User: The target is Secreted Protein, with this sequence: MKPPVGSYVIDTRTGRLGIVMGHEGPYVQLRPYGGGREWDAEPSAVRHATQAERISVATAYANARSRGEVP

The starting minibinder has this sequence: MKEILKKMSRKELLAFGQKLLEENHDEIKAKFIEVYKGDGEGEKARMVKDFDDAVKRIMNGKVSTDILIDILDAMIEILQ

Here is the predicted structure of the unmutated complex.
């Protein structure tokens, strides 16, 4: 089962949160929260992010932006 | 819910978010923290700090609209 484009997922290999951008070939294309370089993940290696994980990533990014650490 | 938030102006989003936090902050925070029971102390402390700092930015109107929408959508969902 493939998560829809726009879904928040966790790449279980790395613990990294990604947003689904597409499904090309055998892989799911993920981008980091806030943008940046995409990476490929196997469909079996992703799971939906919880609401808490979504809050965590957005709050961390908001704070990092205010410190000038991300765009 | 996110589609509704995307149609709101920045002014409306801030007013909504500030009211949501004024009325539900403790419940949202408690539910957010509950997920990480049993984790390492350092990771939990960092998450709580990020949550608290972001709340401050929302209350002061110092958060970008796109990030605000993401935070509000997730906070509404955690309350459900």
């Amino acid at each position: 089962m493939k998560p829809p484009v726009g879904s928040y997922v966790i790449d279980t290999r790395t613990g990294r949160l990604g947003i689904v951008m597409g499904h090309e070939g055998p892989y799911v294309q993920l981008r980091p929260y806030g943008g940046g370089r995409e990476w490929d993940a196997e469909p079996s290696a992703v799971r939906h992010a919880t609401q808490a994980e979504r809050i965590s990533v957005a709050t961390a990014y908001a704070n990092a932006r205010s410190r000038g650490e991300v765009p | 819910m996110k589609e509704i938030l995307k149609k709101m102006s920045r002014k409306e989003l801030l007013a909504f978010g500030q009211k949501l936090l004024e009325e539900n902050h403790d419940e949202i925070k408690a539910k957010f923290i509950e997920v990480y029971k049993g984790d390492g102390e350092g990771e939990k402390a960092r998450m709580v700090k990020d949550f608290d700092d972001a709340v401050k930015r929302i209350m002061n109107g110092k958060v970008s609209t796109d990030i605000l929408i993401d935070i509000l959508d997730a906070m509404i969902e955690i309350l459900q």

Model: All structures and binding outcomes discussed here are computed predictions, not measurements.

User: Give a verdict on the binder mutation Phe51→Gln: tighter, looser or the same binding?

Model: Far looser, by prediction, so the starting design remains the reference. Phe51, in the binder's third helix, rests against target Ile55, while the glutamine variant cannot be placed reliably on the target. A polar amide is probably a poor substitute for a large hydrophobic ring here.

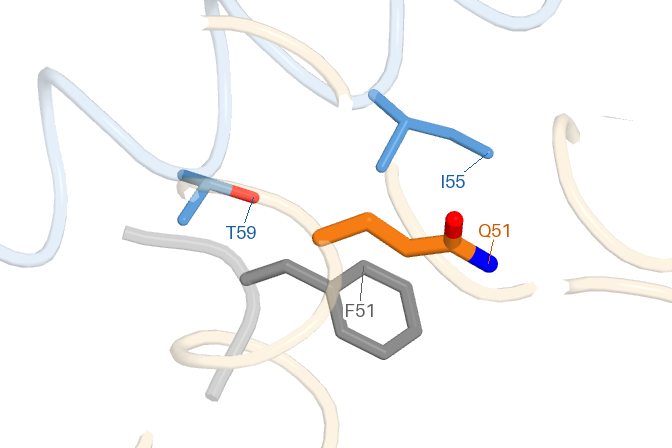
Phe51→Gln with target Ile55 and Thr59, showing the old side chain in gray, the new one in orange and target residues in blue. Throughout, dashed lines are the polar contacts of just the one model drawn; the text goes by what most predictions agree on, which may be fewer bonds.

User: What would you expect Ile78→Leu to do to binding strength, if anything?

Model: Probably strengthen it, according to the prediction. Isoleucine in the binder's fourth helix touches target Gln51, Ala52 and Ile55, whereas leucine touches only Gln51, so the contacts do not explain the gain. This variant becomes the reference.

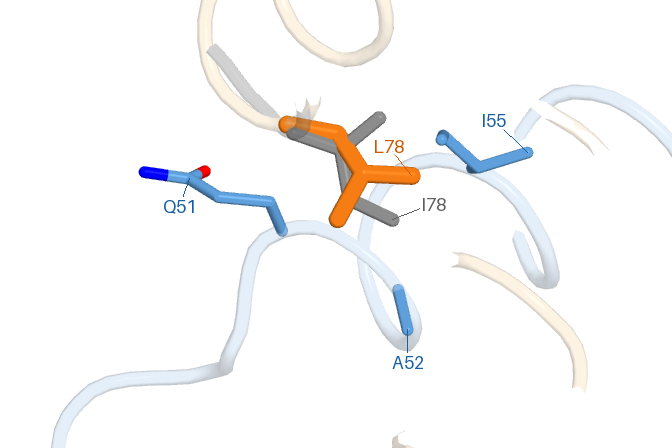
Ile78→Leu with target Gln51, Ala52 and Ile55.

User: Should the Asp73→Glu variant be considered a downgrade from the reference?

Model: No, it is predicted to be a lateral move, and it is not kept. Either acid at this fourth-helix position forms a salt bridge with target Arg54, which suggests that the extra length matters little. Small shifts elsewhere, including a new bridge from binder Asp66 to target Arg65, bring no net benefit.

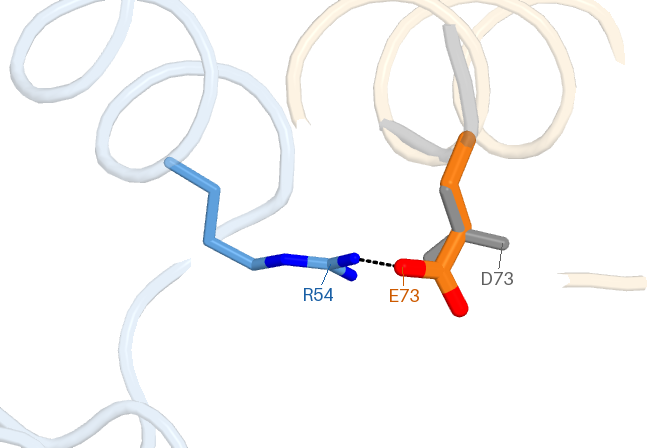
Asp73→Glu beside target Arg54.

User: How does the Val35→Gln variant fare compared with the reference?

Model: It fares far better in the prediction and becomes the reference. Valine, in the binder's second helix, simply leans on target Ala52. Glutamine keeps that contact and hydrogen-bonds to target Thr50 and Gln51, as well as to the backbone of Gln51 and Ala52. Its amide appears to suit the start of this target helix, where backbone groups typically lack partners within the helix.

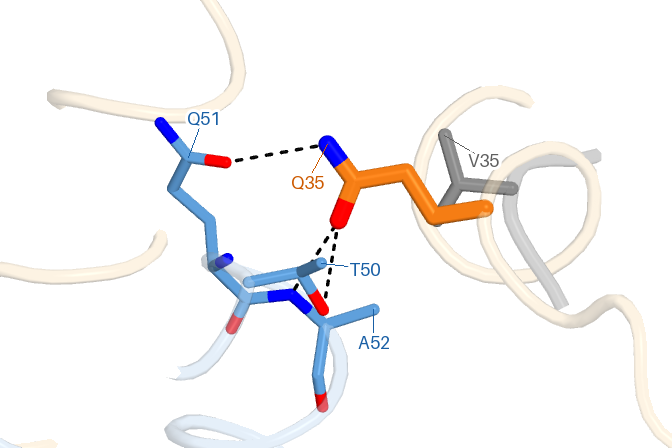
Val35→Gln with target Thr50, Gln51 and Ala52.

User: True or false: combining Tyr36→Ile, Arg57→Tyr, Asp73→Glu and Glu77→Asp would cost some binding.

Model: False; the variant gains predicted binding, and all four mutations enter the reference. In the binder's third helix, Arg57 hydrogen-bonds to target Asn63 and Ser66. Tyrosine instead lies along target Thr59, Ala62 and Asn63, bonding to Asn63 and to the backbone of Ala62 and Asn63.

The fourth-helix acids at binder positions 73 and 77 keep their salt bridges to target Arg54, and loop position 36 has no lasting target contact before or after. Binder Arg46 also gains a hydrogen bond to target Ser56. The tyrosine's broader contact may help, but no single mutation can take the credit.

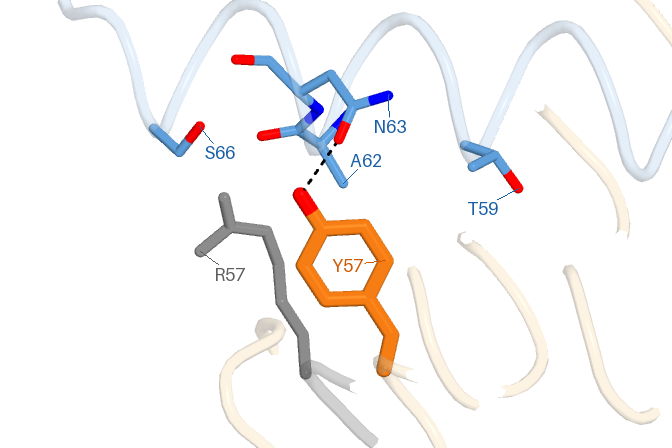
Arg57→Tyr with target Thr59, Ala62, Asn63 and Ser66.

User: Is the Asp53→Glu variant worse at binding than the reference?

Model: No, they are predicted to be comparable, and Asp53 stays. This third-helix aspartate hydrogen-bonds to target Asn63, while glutamate only grazes Asn63 and Thr59. The bond seems dispensable, perhaps because binder Tyr57 also engages that asparagine.

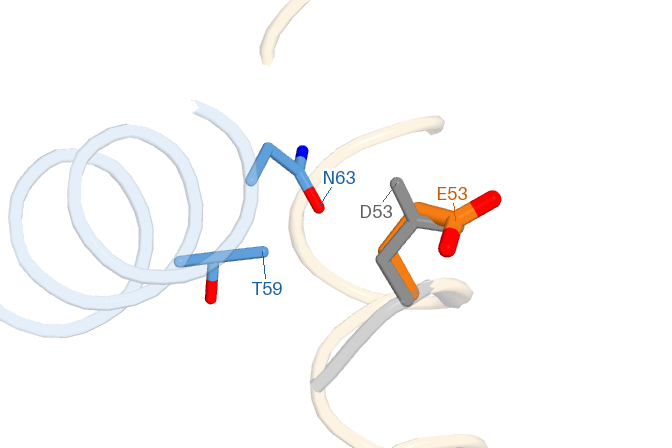
Asp53→Glu near target Thr59 and Asn63.

User: Give a verdict on Phe32→Val, Asp53→Leu, Ile67→Trp and Leu78→Thr together: tighter, looser or the same?

Model: Looser, as modelled, so none is kept. In the binder's second helix, Val32 retains phenylalanine's contact with target Ala52 but loses Ile55. Leu53 trades the bond to target Asn63 for contact with Thr59, and Thr78 still meets target Gln51. In the fourth helix, Trp67 gains target Thr59 and a backbone bond to Ala58 but gives up Tyr61, while binder Tyr57 loses hold of target Ala62. The bulky tryptophan may disturb its neighbours, though its effect is not isolated.

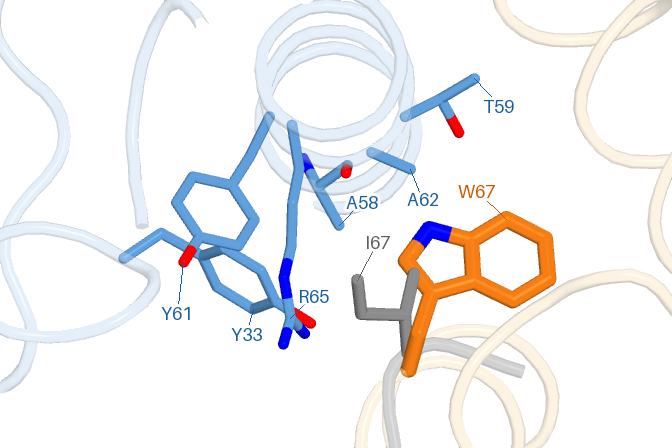
Ile67→Trp with target Tyr33, Ala58, Thr59, Tyr61, Ala62 and Arg65.

User: What would you expect Tyr57→Leu to do to binding strength?

Model: Probably nothing, going by the prediction, and the reference keeps Tyr57. Leucine only brushes target Thr59, Ala62 and Asn63 and makes none of tyrosine's hydrogen bonds. Those contacts apparently contribute less than their appearance suggests, another reason not to credit the earlier gain to tyrosine alone.

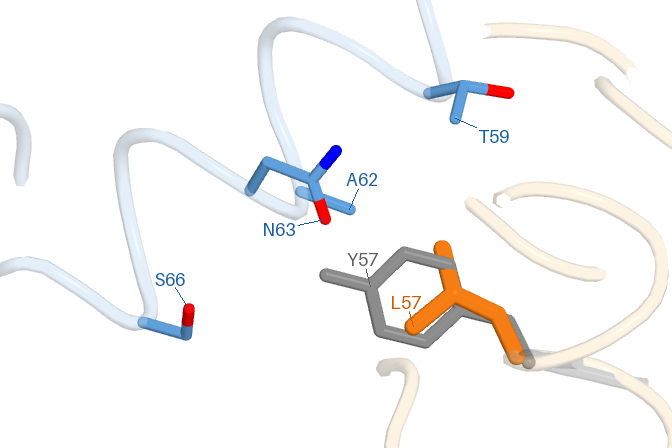
Tyr57→Leu with target Thr59, Ala62, Asn63 and Ser66.

User: Is a variant with Gln35→Asn, Glu73→Lys, Ala74→Glu and Leu78→Phe a downgrade?

Model: Yes, a predicted downgrade, and the reference stands. Lys73 replaces a salt bridge with a positive charge close to target Arg54. Glu74, in the fourth helix, forms its own bridge to that arginine but puts a charge against hydrophobic target Ile55, where alanine fits in the reference. Asn35 keeps the backbone bonds but loses the side-chain bond to target Gln51, and Phe78 adds contact with target Ile55. Repulsion, crowding or the shorter amide could each contribute.

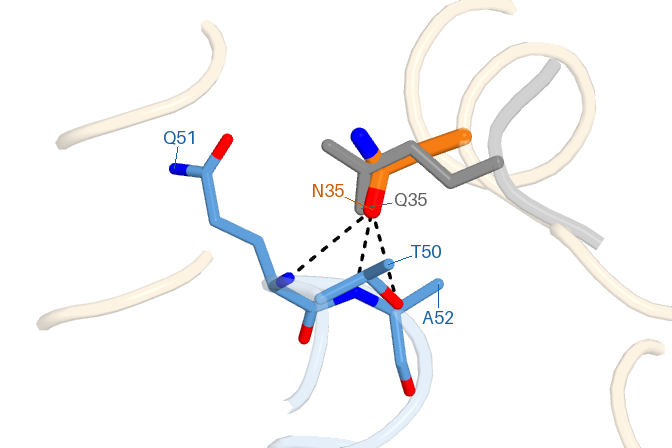
Gln35→Asn with target Thr50, Gln51 and Ala52.

User: How does the Asp77→Asn variant fare?

Model: About equally in the prediction, so Asp77 stays. The neutral amide gives up the salt bridge to target Arg54 but remains against target Gln51 and hydrogen-bonds to it. Binder Glu73 may be enough to partner the arginine.

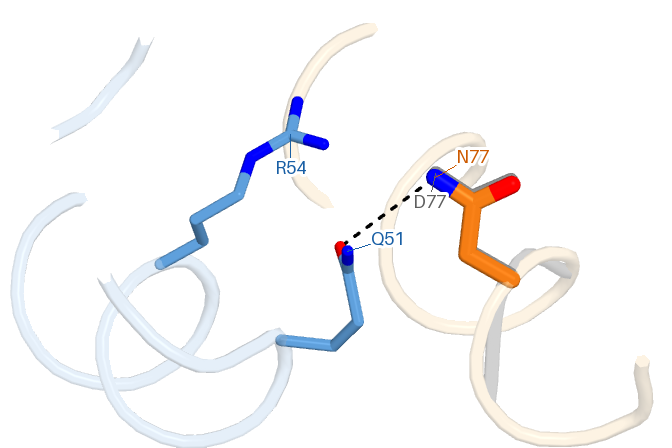
Asp77→Asn with target Gln51 and Arg54.

User: True or false: Arg46→Asn would cost the binder some of its binding.

Model: False; predicted binding is retained at about the same level, and the reference is unchanged. Arg46 reaches from the binder's third helix to hydrogen-bond with target Ser56, while the shorter asparagine makes no persistent target contact. That bond probably adds little.

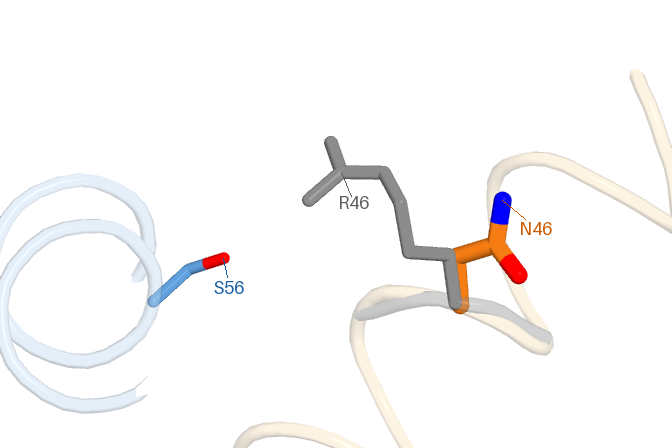
Arg46→Asn near target Ser56.

User: Is the Asp70→Leu variant worse at binding than the reference?

Model: Yes, it is computed to be far worse, so Asp70 stays. This fourth-helix aspartate touches and hydrogen-bonds to target Tyr33. Leucine contacts target Tyr8, Tyr33 and Ala58 but cannot make that bond. The bridge from binder Glu73 to target Arg54 also disappears, as does the contact of binder Met75 with target Ile55. Added hydrophobic contact seems unable to replace a well-placed polar partner for the tyrosine.

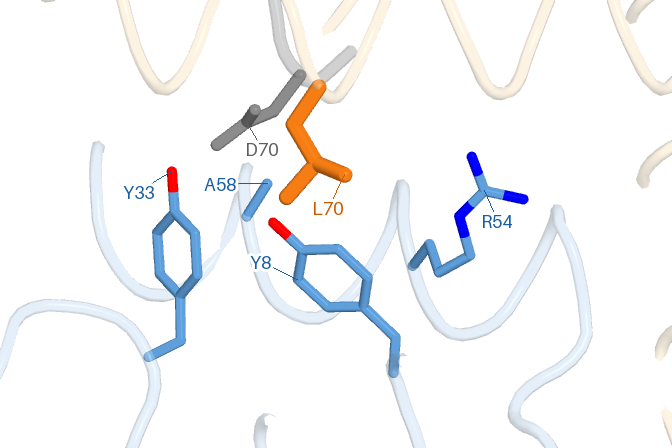
Asp70→Leu with target Tyr8, Tyr33, Arg54 and Ala58.

User: Give a verdict on Lys37→Tyr: tighter, looser or the same?

Model: Far looser in the prediction, and it is not adopted. Lys37 sits in a binder loop and lies against target Arg47 and Thr50. With tyrosine, no dependable bound arrangement emerges. A rigid ring may not fit where the flexible lysine does, but there are no new contacts to confirm this.

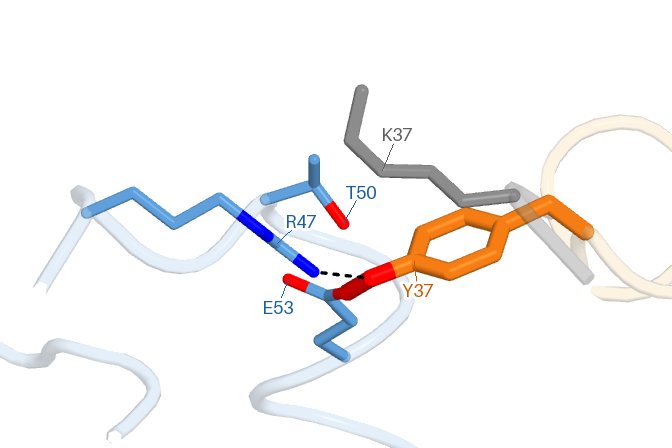
Lys37→Tyr with target Arg47, Thr50 and Glu53.

User: What would you expect Asp50→Leu, Ala54→Tyr, Glu73→Trp and Met75→Phe together to do to binding?

Model: They are expected to weaken it greatly, so the reference holds. In the binder's third helix, Asp50 bonds to target Ser56, and both Asp50 and Ala54 touch target Thr59. In the fourth, Glu73 pairs with target Arg54 and Met75 meets target Ile55. The variant has no trustworthy placement on the target. So much added bulk may keep the helices apart, but the blame cannot be assigned to one mutation.

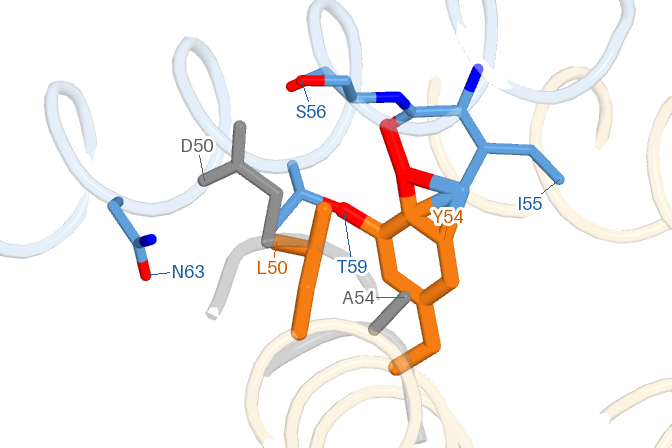
Asp50→Leu and Ala54→Tyr with target Ile55, Ser56, Thr59 and Asn63.

User: Should Gly38→Asp, Ile67→Thr, Asp70→Ile and Leu72→Phe together count as a downgrade?

Model: Yes, a downgrade as modelled, and none is carried forward. Thr67 keeps isoleucine's contact with target Ala58 and bonds to Tyr33, but loses Tyr61 and Ala62. Ile70 touches target Tyr8 and Tyr33 without aspartate's hydrogen bond, echoing Asp70→Leu. Either change could hurt. Binder positions 38, in a loop, and 72, in the fourth helix, make no lasting target contact in either form, though indirect effects are possible.

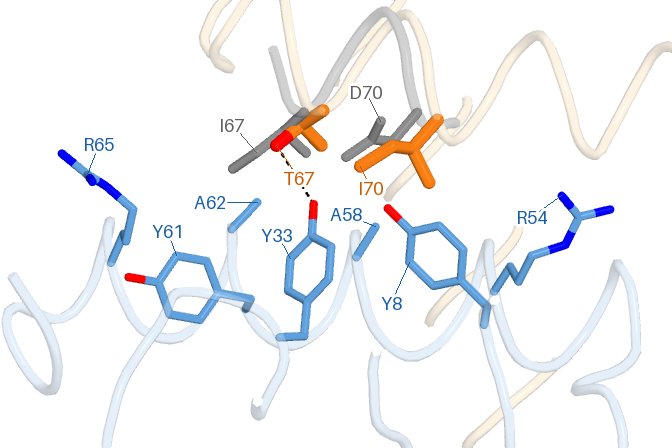
Ile67→Thr and Asp70→Ile with target Tyr8, Tyr33, Arg54, Ala58, Tyr61, Ala62 and Arg65.

User: How does a variant with Phe32→Ile, Lys37→Arg, Ala54→Leu and Leu78→Phe fare?

Model: It fares far worse in the prediction and is set aside. Ile32 keeps target Ala52 but loses Ile55, and Arg37 loses lysine's contacts with target Arg47 and Thr50. Leu54 only skims target Ile55 and Thr59, whereas alanine sits against Thr59. Phe78 adds target Ala52 and Ile55, apparently without offsetting the combined losses.

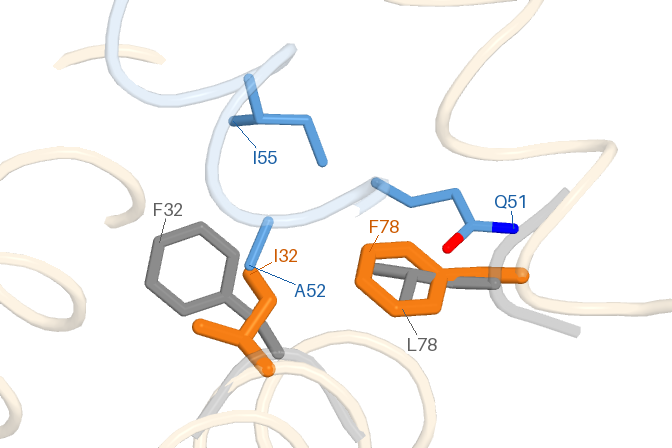
Leu78→Phe and Phe32→Ile with target Gln51, Ala52 and Ile55.

User: Is the Glu73→Tyr variant worse at binding than the reference?

Model: No, their predicted binding is comparable, and Glu73 stays. Tyrosine lies against target Arg54 instead of forming a salt bridge. Aromatic rings can interact favorably with arginine, which may make up for the missing charge.

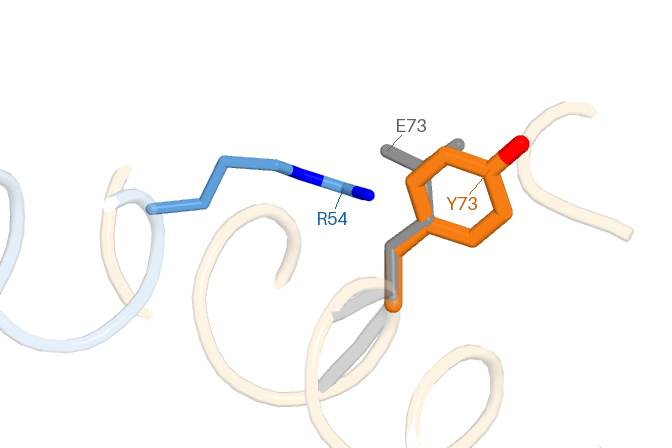
Glu73→Tyr beside target Arg54.

User: Which design ranks best overall?

Model: The one carrying Val35→Gln, Tyr36→Ile, Arg57→Tyr, Asp73→Glu, Glu77→Asp and Ile78→Leu. It is predicted to bind far better than the start, with a confidently modelled interface.

Its sequence is: MKEILKKMSRKELLAFGQKLLEENHDEIKAKFIEQIKGDGEGEKARMVKDFDDAVKYIMNGKVSTDILIDILEAMIDLLQ

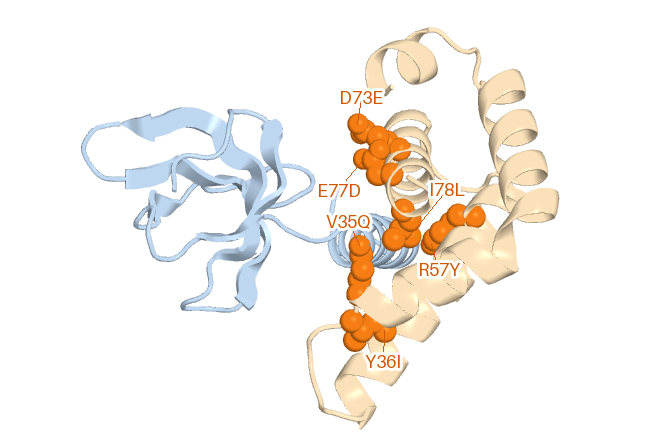
The final complex, with the target in pale blue, the binder in pale orange and side chains that differ from the start as orange spheres.

User: What does this target want from a binder?

Model: The predictions favor hydrophobic cover along the target helix around Ala52, Ile55 and Ala58, flanked by well-placed polar groups. Single mutations point most clearly to four binder residues: Gln35, whose amide bonds to the start of that helix; Asp70, which partners target Tyr33; flexible Lys37, beside target Arg47 and Thr50; and hydrophobic Phe51, which may act partly by supporting the fold, since it has no steady target contact in the final design. Combined variants suggest, less firmly, keeping binder Phe32 and Ile67 and small residues at 54 and 74. Leucine is favored over isoleucine at 78.

Binder positions 46, 53, 57, 73 and 77 tolerate the single substitutions tried, even when a hydrogen bond or salt bridge is lost. The predictions disfavor glutamine at 51, tyrosine at 37 and a hydrophobic replacement for Asp70. More tentatively, they argue against a positive charge at 73 beside target Arg54, and against added bulk where the helices meet closely.